User: The target is a TlpA family protein disulfide reductase from Xanthobacter, and the binder is a nanobody. The sequence may be only one domain of the target.
Target sequence: MRKRLPGQERPRAAPLGLALALLLATSPLTAAEEEQAPPGRLAIVEGRPTSPALSLDALDGGRVTLAPDDAPTIVHFFATWCVPCRTELPALAGFARRSGVRVLLVDVAEPADRVRRFFAEGTAGPAPGPVLMDQNRAAARAWGASLLPASFVVMSGRILLAREGEVDWADPETLAVITAAAVASARTQPRDFQGEQTR
Starting nanobody: EVQLVESGGGLVQPGGSLRLSCTTSTSISSFIRVGWYRQAPGKQRELVASILSDGSRDYADSMKGRFTISRDNARNTVFLEMNNLTTEDTAVYYCNAIRVVGPLFGEEYWGQGTQVTVSS

Folding the sequences together gives this model.
Amino acid sequence: MRKRLPGQERPRAAPLGLALALLLATSPLTAAEEEQAPPGRLAIVEGRPTSPALSLDALDGGRVTLAPDDAPTIVHFFATWCVPCRTELPALAGFARRSGVRVLLVDVAEPADRVRRFFAEGTAGPAPGPVLMDQNRAAARAWGASLLPASFVVMSGRILLAREGEVDWADPETLAVITAAAVASARTQPRDFQGEQTR
Amino acid sequence: EVQLVESGGGLVQPGGSLRLSCTTSTSISSFIRVGWYRQAPGKQRELVASILSDGSRDYADSMKGRFTISRDNARNTVFLEMNNLTTEDTAVYYCNAIRVVGPLFGEEYWGQGTQVTVSS
Repeated sequence: MRKRLPGQERPRAAPLGLALALLLATSPLTAAEEEQAPPGRLAIVEGRPTSPALSLDALDGGRVTLAPDDAPTIVHFFATWCVPCRTELPALAGFARRSGVRVLLVDVAEPADRVRRFFAEGTAGPAPGPVLMDQNRAAARAWGASLLPASFVVMSGRILLAREGEVDWADPETLAVITAAAVASARTQPRDFQGEQTR
Repeated sequence: EVQLVESGGGLVQPGGSLRLSCTTSTSISSFIRVGWYRQAPGKQRELVASILSDGSRDYADSMKGRFTISRDNARNTVFLEMNNLTTEDTAVYYCNAIRVVGPLFGEEYWGQGTQVTVSS
């Protein structure tokens, strides 16, 4: 009598009723492999803290320093080995083109040649802005970017919005939230405060 | 023309509660962000709470656990429930709303404010 080969597939115990519902509800291997959070929303950073300094060498030469600006800037931390980072980059590039919002990419702890090859391969599309090299992780630590990807929206030297994890850059509400935060920030500056300026 | 009308302010003893309302003259769903700000005498206007169009809420640290923002889309109203009030909560409370009209271009609206006074 030939022994039944152990199925490399899961038992088909669930074509009907309880077993199917339980297997669909409790497929831990599939759920564990797909526990990446879907792209989400930028969140307001309470108290609008002063942003950490950012001054780094750019991949294409020169040094870029984040200076206070009356327009929002996205500071985006990533690494080329980070799967959700790679998945996000095309959407962020599309967002930058559509909105005109400035983007500074910060590559965490990678050699410049690796990052250059990554963008030359073209699978992530063109970079949405200058690629800054945080080879020693000092910027990632200062900004609290302990999980990648991480995004920060900065205006006038203050952090307005942030998220650790992918942002849904294709969602029109993402730009609307950035716009709303920028408008709200401009109105709370000392010279624009309604209560202090009788208009 | 968009108008924001605050109500529900007044005098309350320390430890008391108030509910502020902000009614919008247009559909509240047209605003990406609605929020409450306050200004005490001699101080800068500060954020108290805000609610985004997706229902996510934000609170200033000093208001956490005491204040709750909510919205009623059917009545075009945003509420601020304030509990365990102290004299340091005495201020004029302003409703604020932001409507996005283009990339990096938004319209900001303010109410006239409602006075909250916390005193013995």
What is this target, and where does the nanobody sit on it?

Advisor: TlpA family proteins are thioredoxin-like proteins that typically reduce disulfide bonds. The modelled site combines a helical stretch, roughly Glu173 to Arg187, with a loop running through Arg41, Ile44, Glu46 and Arg48. The helix offers small and nonpolar side chains (Ala176, Val177, Ala180, Val183) with charged Glu173 and Arg187 towards its ends, while the loop is rich in charge. All three CDRs of the nanobody take part. Structures and outcomes alike are computed here, and no binding has been measured. Residues are numbered sequentially along each chain, not by an antibody scheme.

User: Start with CDR3. Evaluate the effect of p.Val100His together with p.Phe105Tyr on the affinity of the binder for the target.

Advisor: Predicted affinity decreases, by a large margin, so the starting design stays the running best. There, the binder's Val100 packs against target Ala176 and Thr179, while Phe105 only grazes Thr179. The variant gives no pose reliable enough to read new contacts from. One possible reason is that the larger, more polar histidine suits this small-residue surface poorly, but the two mutations come together and cannot be separated.

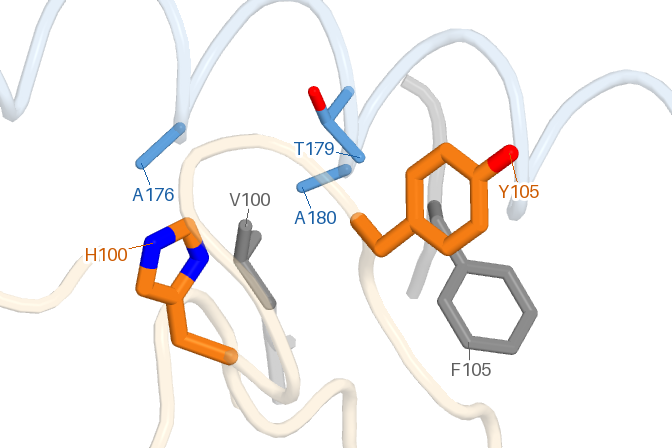
Close-up of p.Val100His and p.Phe105Tyr laid onto the earlier design's pose, with target Ala176, Thr179 and Ala180; the old side chains are gray, the new ones orange and the target's residues blue. Only one of the repeated predictions is pictured each time, with dashes for its possible hydrogen bonds; the discussion ignores those that don't recur across predictions.

User: Now CDR2. Evaluate how p.Ser53Arg affects this binder compared with the running best.

Advisor: It probably outperforms the reference, by a large margin, and becomes the new running best. Ser53 makes a hydrogen bond to target Glu173; Arg53 makes a salt bridge with the same residue. Opposite charges meeting at Glu173 are a likely reason for the predicted gain. The pose also shifts, and the binder's Glu108 loses its packing against target Arg187.

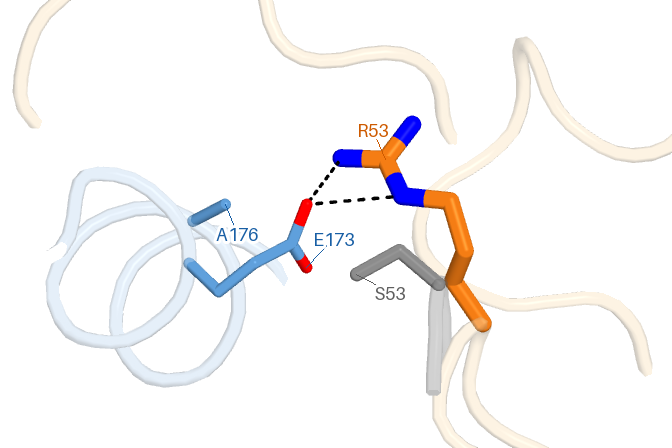
Close-up of p.Ser53Arg with target Glu173 and Ala176.

User: Back in CDR3, does p.Ile98Trp weaken binding?

Advisor: Yes, the prediction is that it does, and severely, so the Arg53 design remains the running best. Ile98 packs against target Ala180, Val183 and Ala184, a patch of small, nonpolar side chains on the helix. With tryptophan, no trustworthy pose emerges, so there are no new contacts to compare. The much larger side chain may simply be too bulky for this spot.

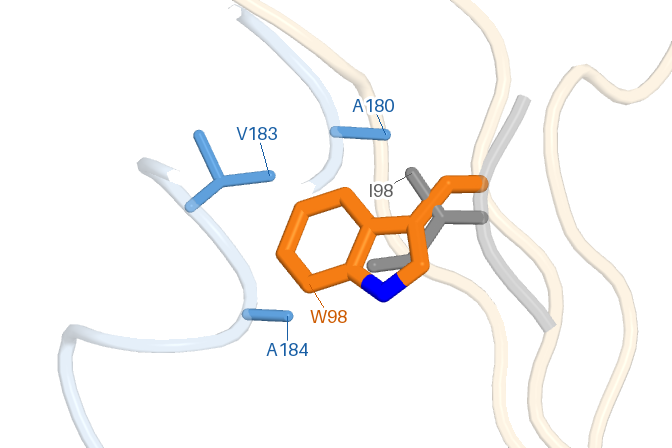
Close-up of p.Ile98Trp with target Ala180, Val183 and Ala184.

User: Next to Arg53 is Asp54, also in CDR2. If p.Asp54Tyr were made, would you call the result a stronger or weaker binder?

Advisor: Stronger, by a large predicted margin, and it is carried forward. Asp54 forms a salt bridge with target Arg41. Tyr54 gives that up, but packs against Pro38, Arg41, Glu173 and Val177 and hydrogen-bonds to the backbone of Leu42. A large aromatic side chain with a polar hydroxyl can plausibly use this mixed surface better than a short acid. The pose shifts too: the binder's Ser56 gains a hydrogen bond to the backbone of Ile44, while Arg33 loses its packing on Ala180.

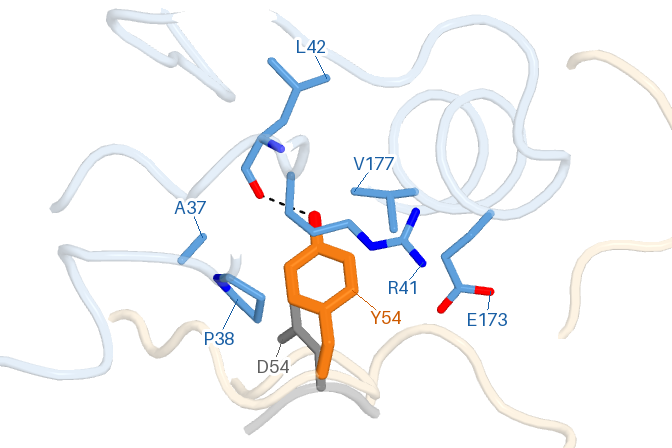
Close-up of p.Asp54Tyr with target Ala37, Pro38, Arg41, Leu42, Glu173 and Val177.

User: My supervisor asked me to check a CDR2 pair: is the version with p.Ser50Asn and p.Leu52Trp a better binder than the running best?

Advisor: No, it's predicted to be a much poorer binder, and the Arg53, Tyr54 design stands. Leu52 packs against target Ile44 and Val177; Trp52 keeps both and adds Ala180. Residue 50 only brushes Ile44, as serine or as asparagine. The cost appears next door, where the binder's Ile32 loses its packing on Val177 and Ala180 as the pose shifts. The bulk of tryptophan may be crowding Ile32 out, though the pair does not show which mutation does the harm.

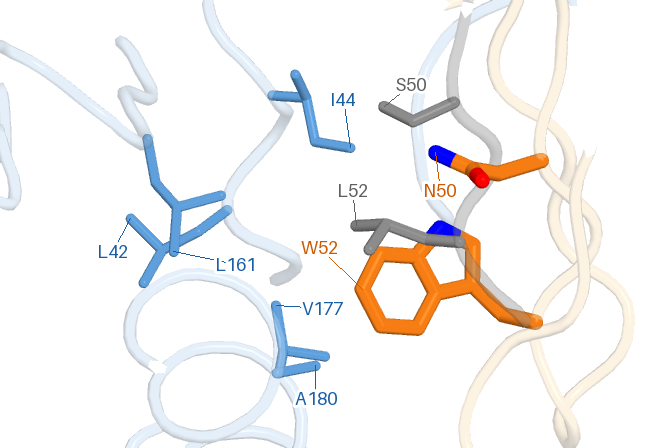
Close-up of p.Ser50Asn and p.Leu52Trp with target Leu42, Ile44, Leu161, Val177 and Ala180.

User: Evaluate the effect of p.Tyr59Phe, at the end of CDR2, on the affinity of the binder for the target.

Advisor: No discernible effect on predicted affinity, so the running best is unchanged. Tyr59 only grazes target Glu46, and Phe59 does little more, touching Glu46 and Gly47 lightly. With so little contact on either side, losing the hydroxyl probably matters little.

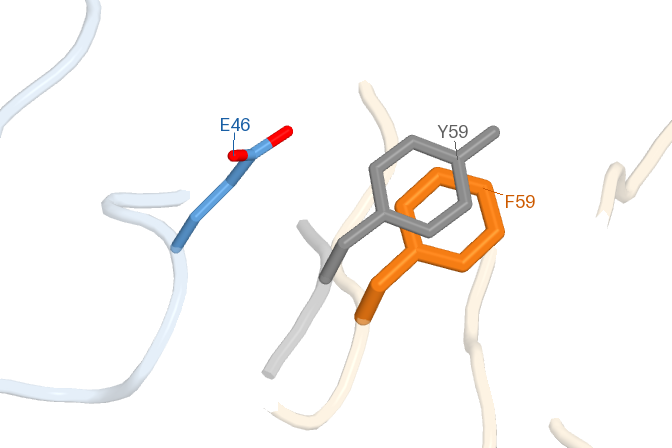
Close-up of p.Tyr59Phe with target Glu46.

User: Evaluate how p.Arg53Tyr affects this binder compared with the running best.

Advisor: It probably underperforms the reference, by a large margin, and Arg53 is kept. The salt bridge with target Glu173 gives way to a hydrogen bond, plus packing on Glu173 and Val177. Meanwhile the neighbouring Tyr54 loses its own packing on Glu173 as the pose shifts. Tyrosine lacks the positive charge that pairs with Glu173, which is a likely part of the predicted loss.

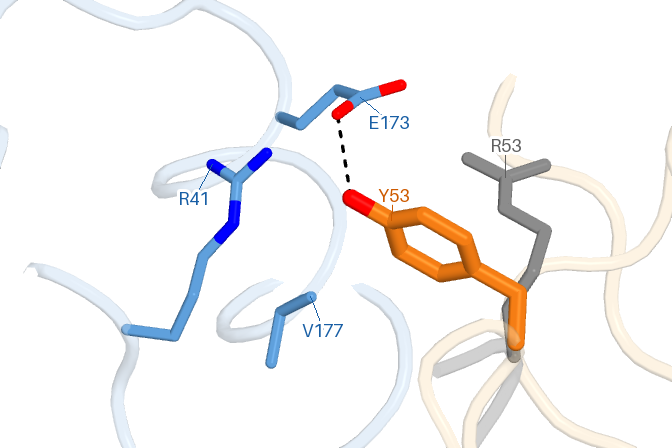
Close-up of p.Arg53Tyr with target Arg41, Glu173 and Val177.

User: Does p.Tyr54Phe, which removes only a hydroxyl, weaken binding?

Advisor: Yes, by a large margin in the prediction, so Tyr54 stays. Tyr54 packs on target Pro38, Arg41, Glu173 and Val177 and hydrogen-bonds to the backbone of Leu42. Phe54 cannot make that hydrogen bond, and in the shifted pose it has only light contact with Pro38, Arg41 and Glu173. The hydroxyl therefore seems to help hold the ring in place.

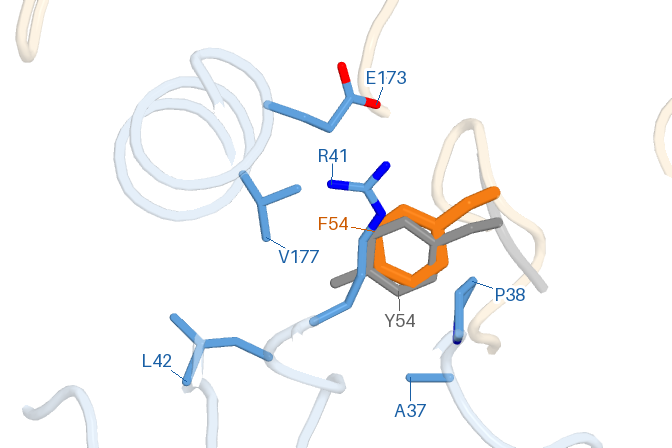
Close-up of p.Tyr54Phe with target Ala37, Pro38, Arg41, Leu42, Glu173 and Val177.

User: If p.Ser50Arg and p.Phe105His were made together, would you call the result a stronger or weaker binder?

Advisor: Weaker, and by a wide predicted margin; the running best does not change. Ser50 merely brushes target Ile44, whereas Arg50 sits close to target Arg48, with like charges facing each other. Residue 105 only grazes Thr179 before and after. Repulsion at Arg48 is a reasonable suspect, but the mutations are not tested apart here.

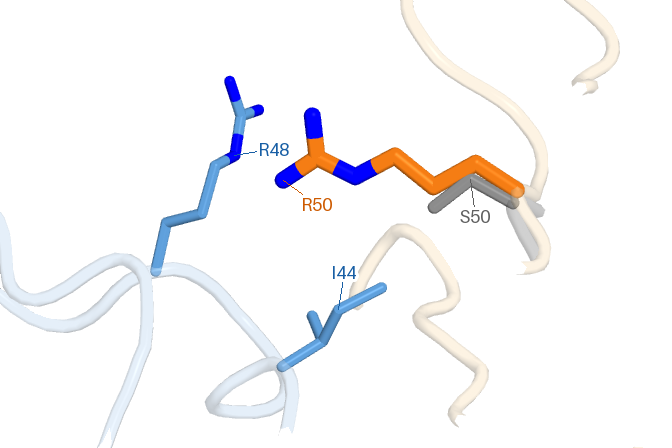
Close-up of p.Ser50Arg with target Ile44 and Arg48.

User: Is the version with p.Arg33Leu in CDR1 and p.Arg57Lys in CDR2 a better binder than the running best?

Advisor: Yes, it's the better binder by prediction, a clear gain, and both mutations are carried forward. Arg33 packs on target Ala184 but lies near Arg48, a like charge. Leu33 packs on Ala180 instead and removes that clash of charges. Residue 57 makes only slight contact, with Glu34 and Ile44 as arginine and with Glu35 and Ile44 as lysine. The change at 33 looks the likelier source of the gain, but the pair leaves that unproven.

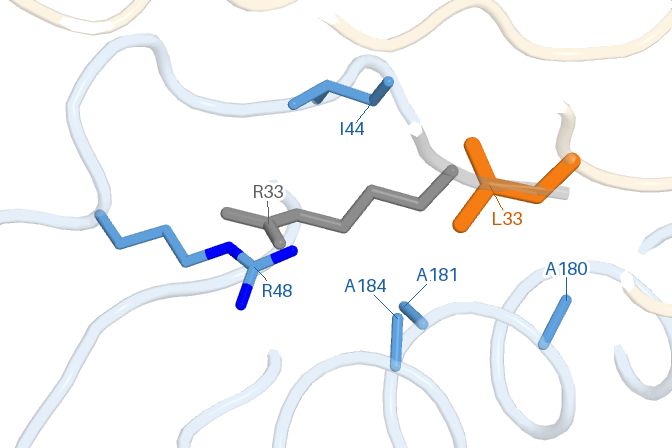
Close-up of p.Arg33Leu with target Ile44, Arg48, Ala180, Ala181 and Ala184.

User: Evaluate the effect of p.Asp58Leu, in CDR2, on the affinity of the binder for the target.

Advisor: Predicted affinity decreases, clearly though not drastically, and Asp58 is retained. Asp58 makes a salt bridge with target Arg48, hydrogen-bonds to the backbone of Gly47, and packs on Ile44 and Glu46. Leu58 still packs on Ile44 and Glu46, and now on Arg48, but its nonpolar side chain can make neither polar contact. That loss probably outweighs the added packing.

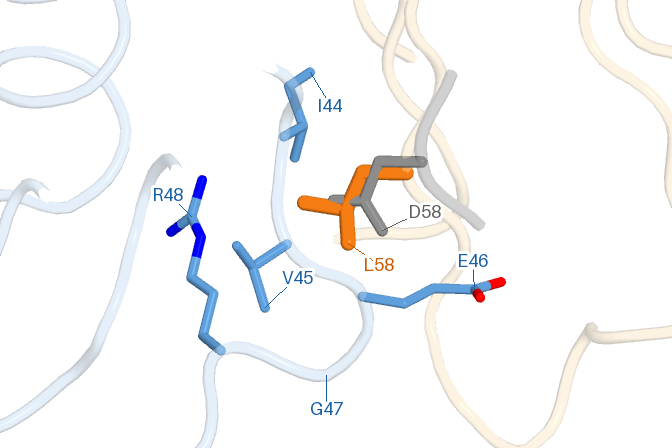
Close-up of p.Asp58Leu with target Ile44, Val45, Glu46, Gly47 and Arg48.

User: Evaluate how p.Ile98Leu, a gentler change in CDR3, affects this binder compared with the running best.

Advisor: It probably underperforms the reference, by a clear margin, so Ile98 stays. Leu98 still packs on target Ala180 and Val183 but no longer on Ala184. Elsewhere, the binder's Lys64 loses its salt bridge with Glu46 and Val100 its packing on Ala180, while Asn96 gains a hydrogen bond to Arg187 and Tyr54 packs on Ala37. Isoleucine and leucine match in size and polarity, so the difference may lie in shape; the contacts do not settle it.

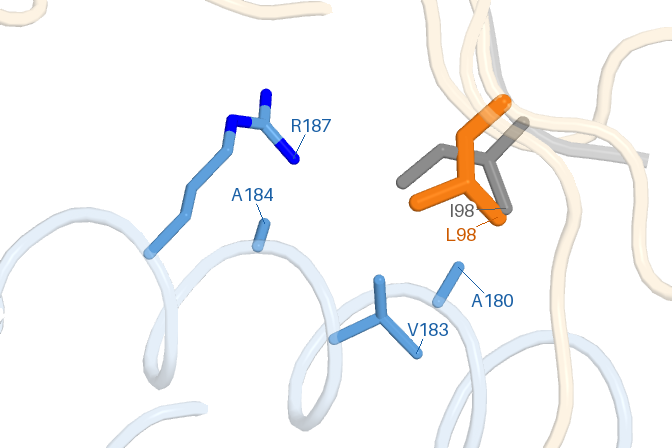
Close-up of p.Ile98Leu with target Ala180, Val183, Ala184 and Arg187.

User: Does combining p.Leu52Gly with p.Phe105Tyr weaken binding?

Advisor: Yes, it is predicted to, and heavily; the running best holds. Leu52 packs on target Ile44 and Val177, while Gly52 barely reaches Ile44. Tyr54 loses its packing on Val177 and exchanges its hydrogen bond to the Leu42 backbone for one to Glu173. Residue 105 still only grazes Thr179. Losing the nonpolar side chain at 52 is the likelier cause, although the two mutations arrive together.

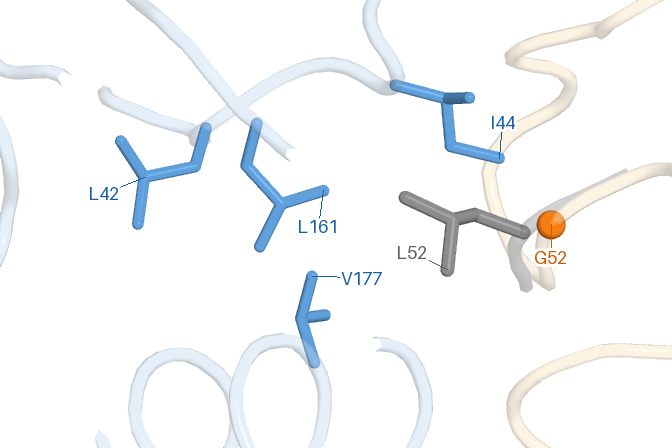
Close-up of p.Leu52Gly with target Leu42, Ile44, Leu161 and Val177.

User: If p.Phe105Asn were made on its own, would you call the result a stronger or weaker binder?

Advisor: Neither; it is predicted to be comparable to before, and the running best is kept. Phenylalanine and asparagine both touch target Thr179 only lightly. A position this marginal to the interface can probably accept a change from aromatic to polar.

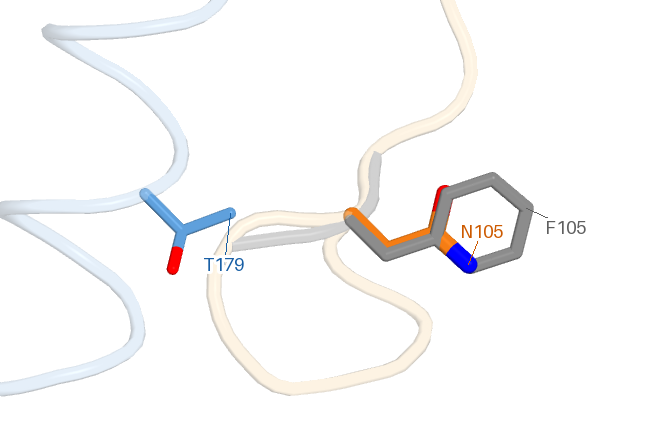
Close-up of p.Phe105Asn with target Thr179.

User: Is the p.Ile32Glu version, in CDR1, a better binder than the running best?

Advisor: No, the two are predicted to be on par, so Ile32 stays. Glu32 still packs on target Ala176, Val177 and Ala180, as Ile32 does, but brings a negative charge close to Glu173. The retained packing may offset that repulsion, though the pose shifts and the contacts do not fully explain the tie.

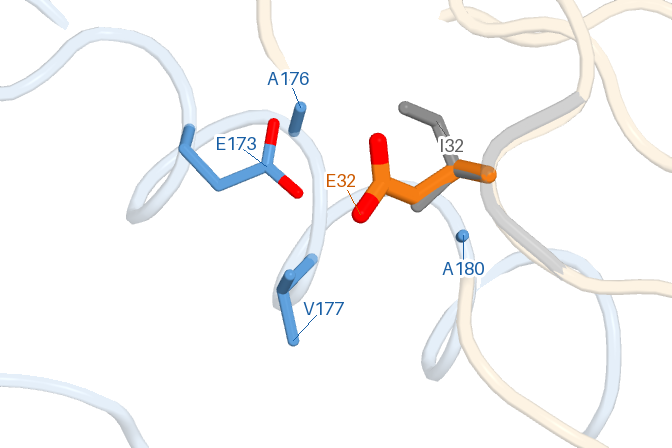
Close-up of p.Ile32Glu, with the old binder laid onto the new pose, and target Glu173, Ala176, Val177 and Ala180.

User: Which design is best overall, then?

Advisor: It is the one carrying p.Arg33Leu, p.Ser53Arg, p.Asp54Tyr and p.Arg57Lys, predicted to bind far better than the starting nanobody.
Final nanobody: EVQLVESGGGLVQPGGSLRLSCTTSTSISSFILVGWYRQAPGKQRELVASILRYGSKDYADSMKGRFTISRDNARNTVFLEMNNLTTEDTAVYYCNAIRVVGPLFGEEYWGQGTQVTVSS

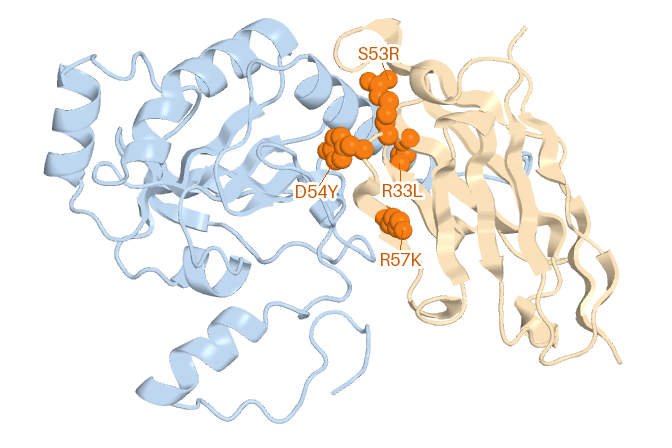
The whole final complex, target in pale blue and binder in pale orange, with the side chains that differ from the start (Leu33, Arg53, Tyr54 and Lys57) as orange spheres.

User: What does this target want from a binder?

Advisor: The predictions favor a CDR2 that matches the target's charges and polar backbone. Position 53 wants a positive charge for Glu173, since serine and tyrosine both rank well below arginine. Position 54 wants an aromatic ring with its hydroxyl, as both aspartate and phenylalanine fall far short of tyrosine. Position 58 favors an acid facing Arg48 over leucine.

Against the helix, the predictions favor nonpolar side chains of the right size. Isoleucine at 98 beats both tryptophan and leucine. Leucine at 52 looks right, since glycine and tryptophan both do badly, though each was tried with a partner. Valine at 100 and leucine at 33 also look suitable, with the same caution about paired mutations. Positions 32, 59 and 105 seem more forgiving: glutamate, phenylalanine and asparagine, respectively, cost nothing noticeable there.

What to avoid is extra positive charge near Arg48, a likely though unisolated problem with arginine at 50 and 33, along with oversized side chains against the small helix residues and the loss of polar groups that already have a partner. The modelled salt bridges from the binder's Glu108 to Arg187 and from Lys64 to Glu46 are worth preserving too, although neither residue was itself varied.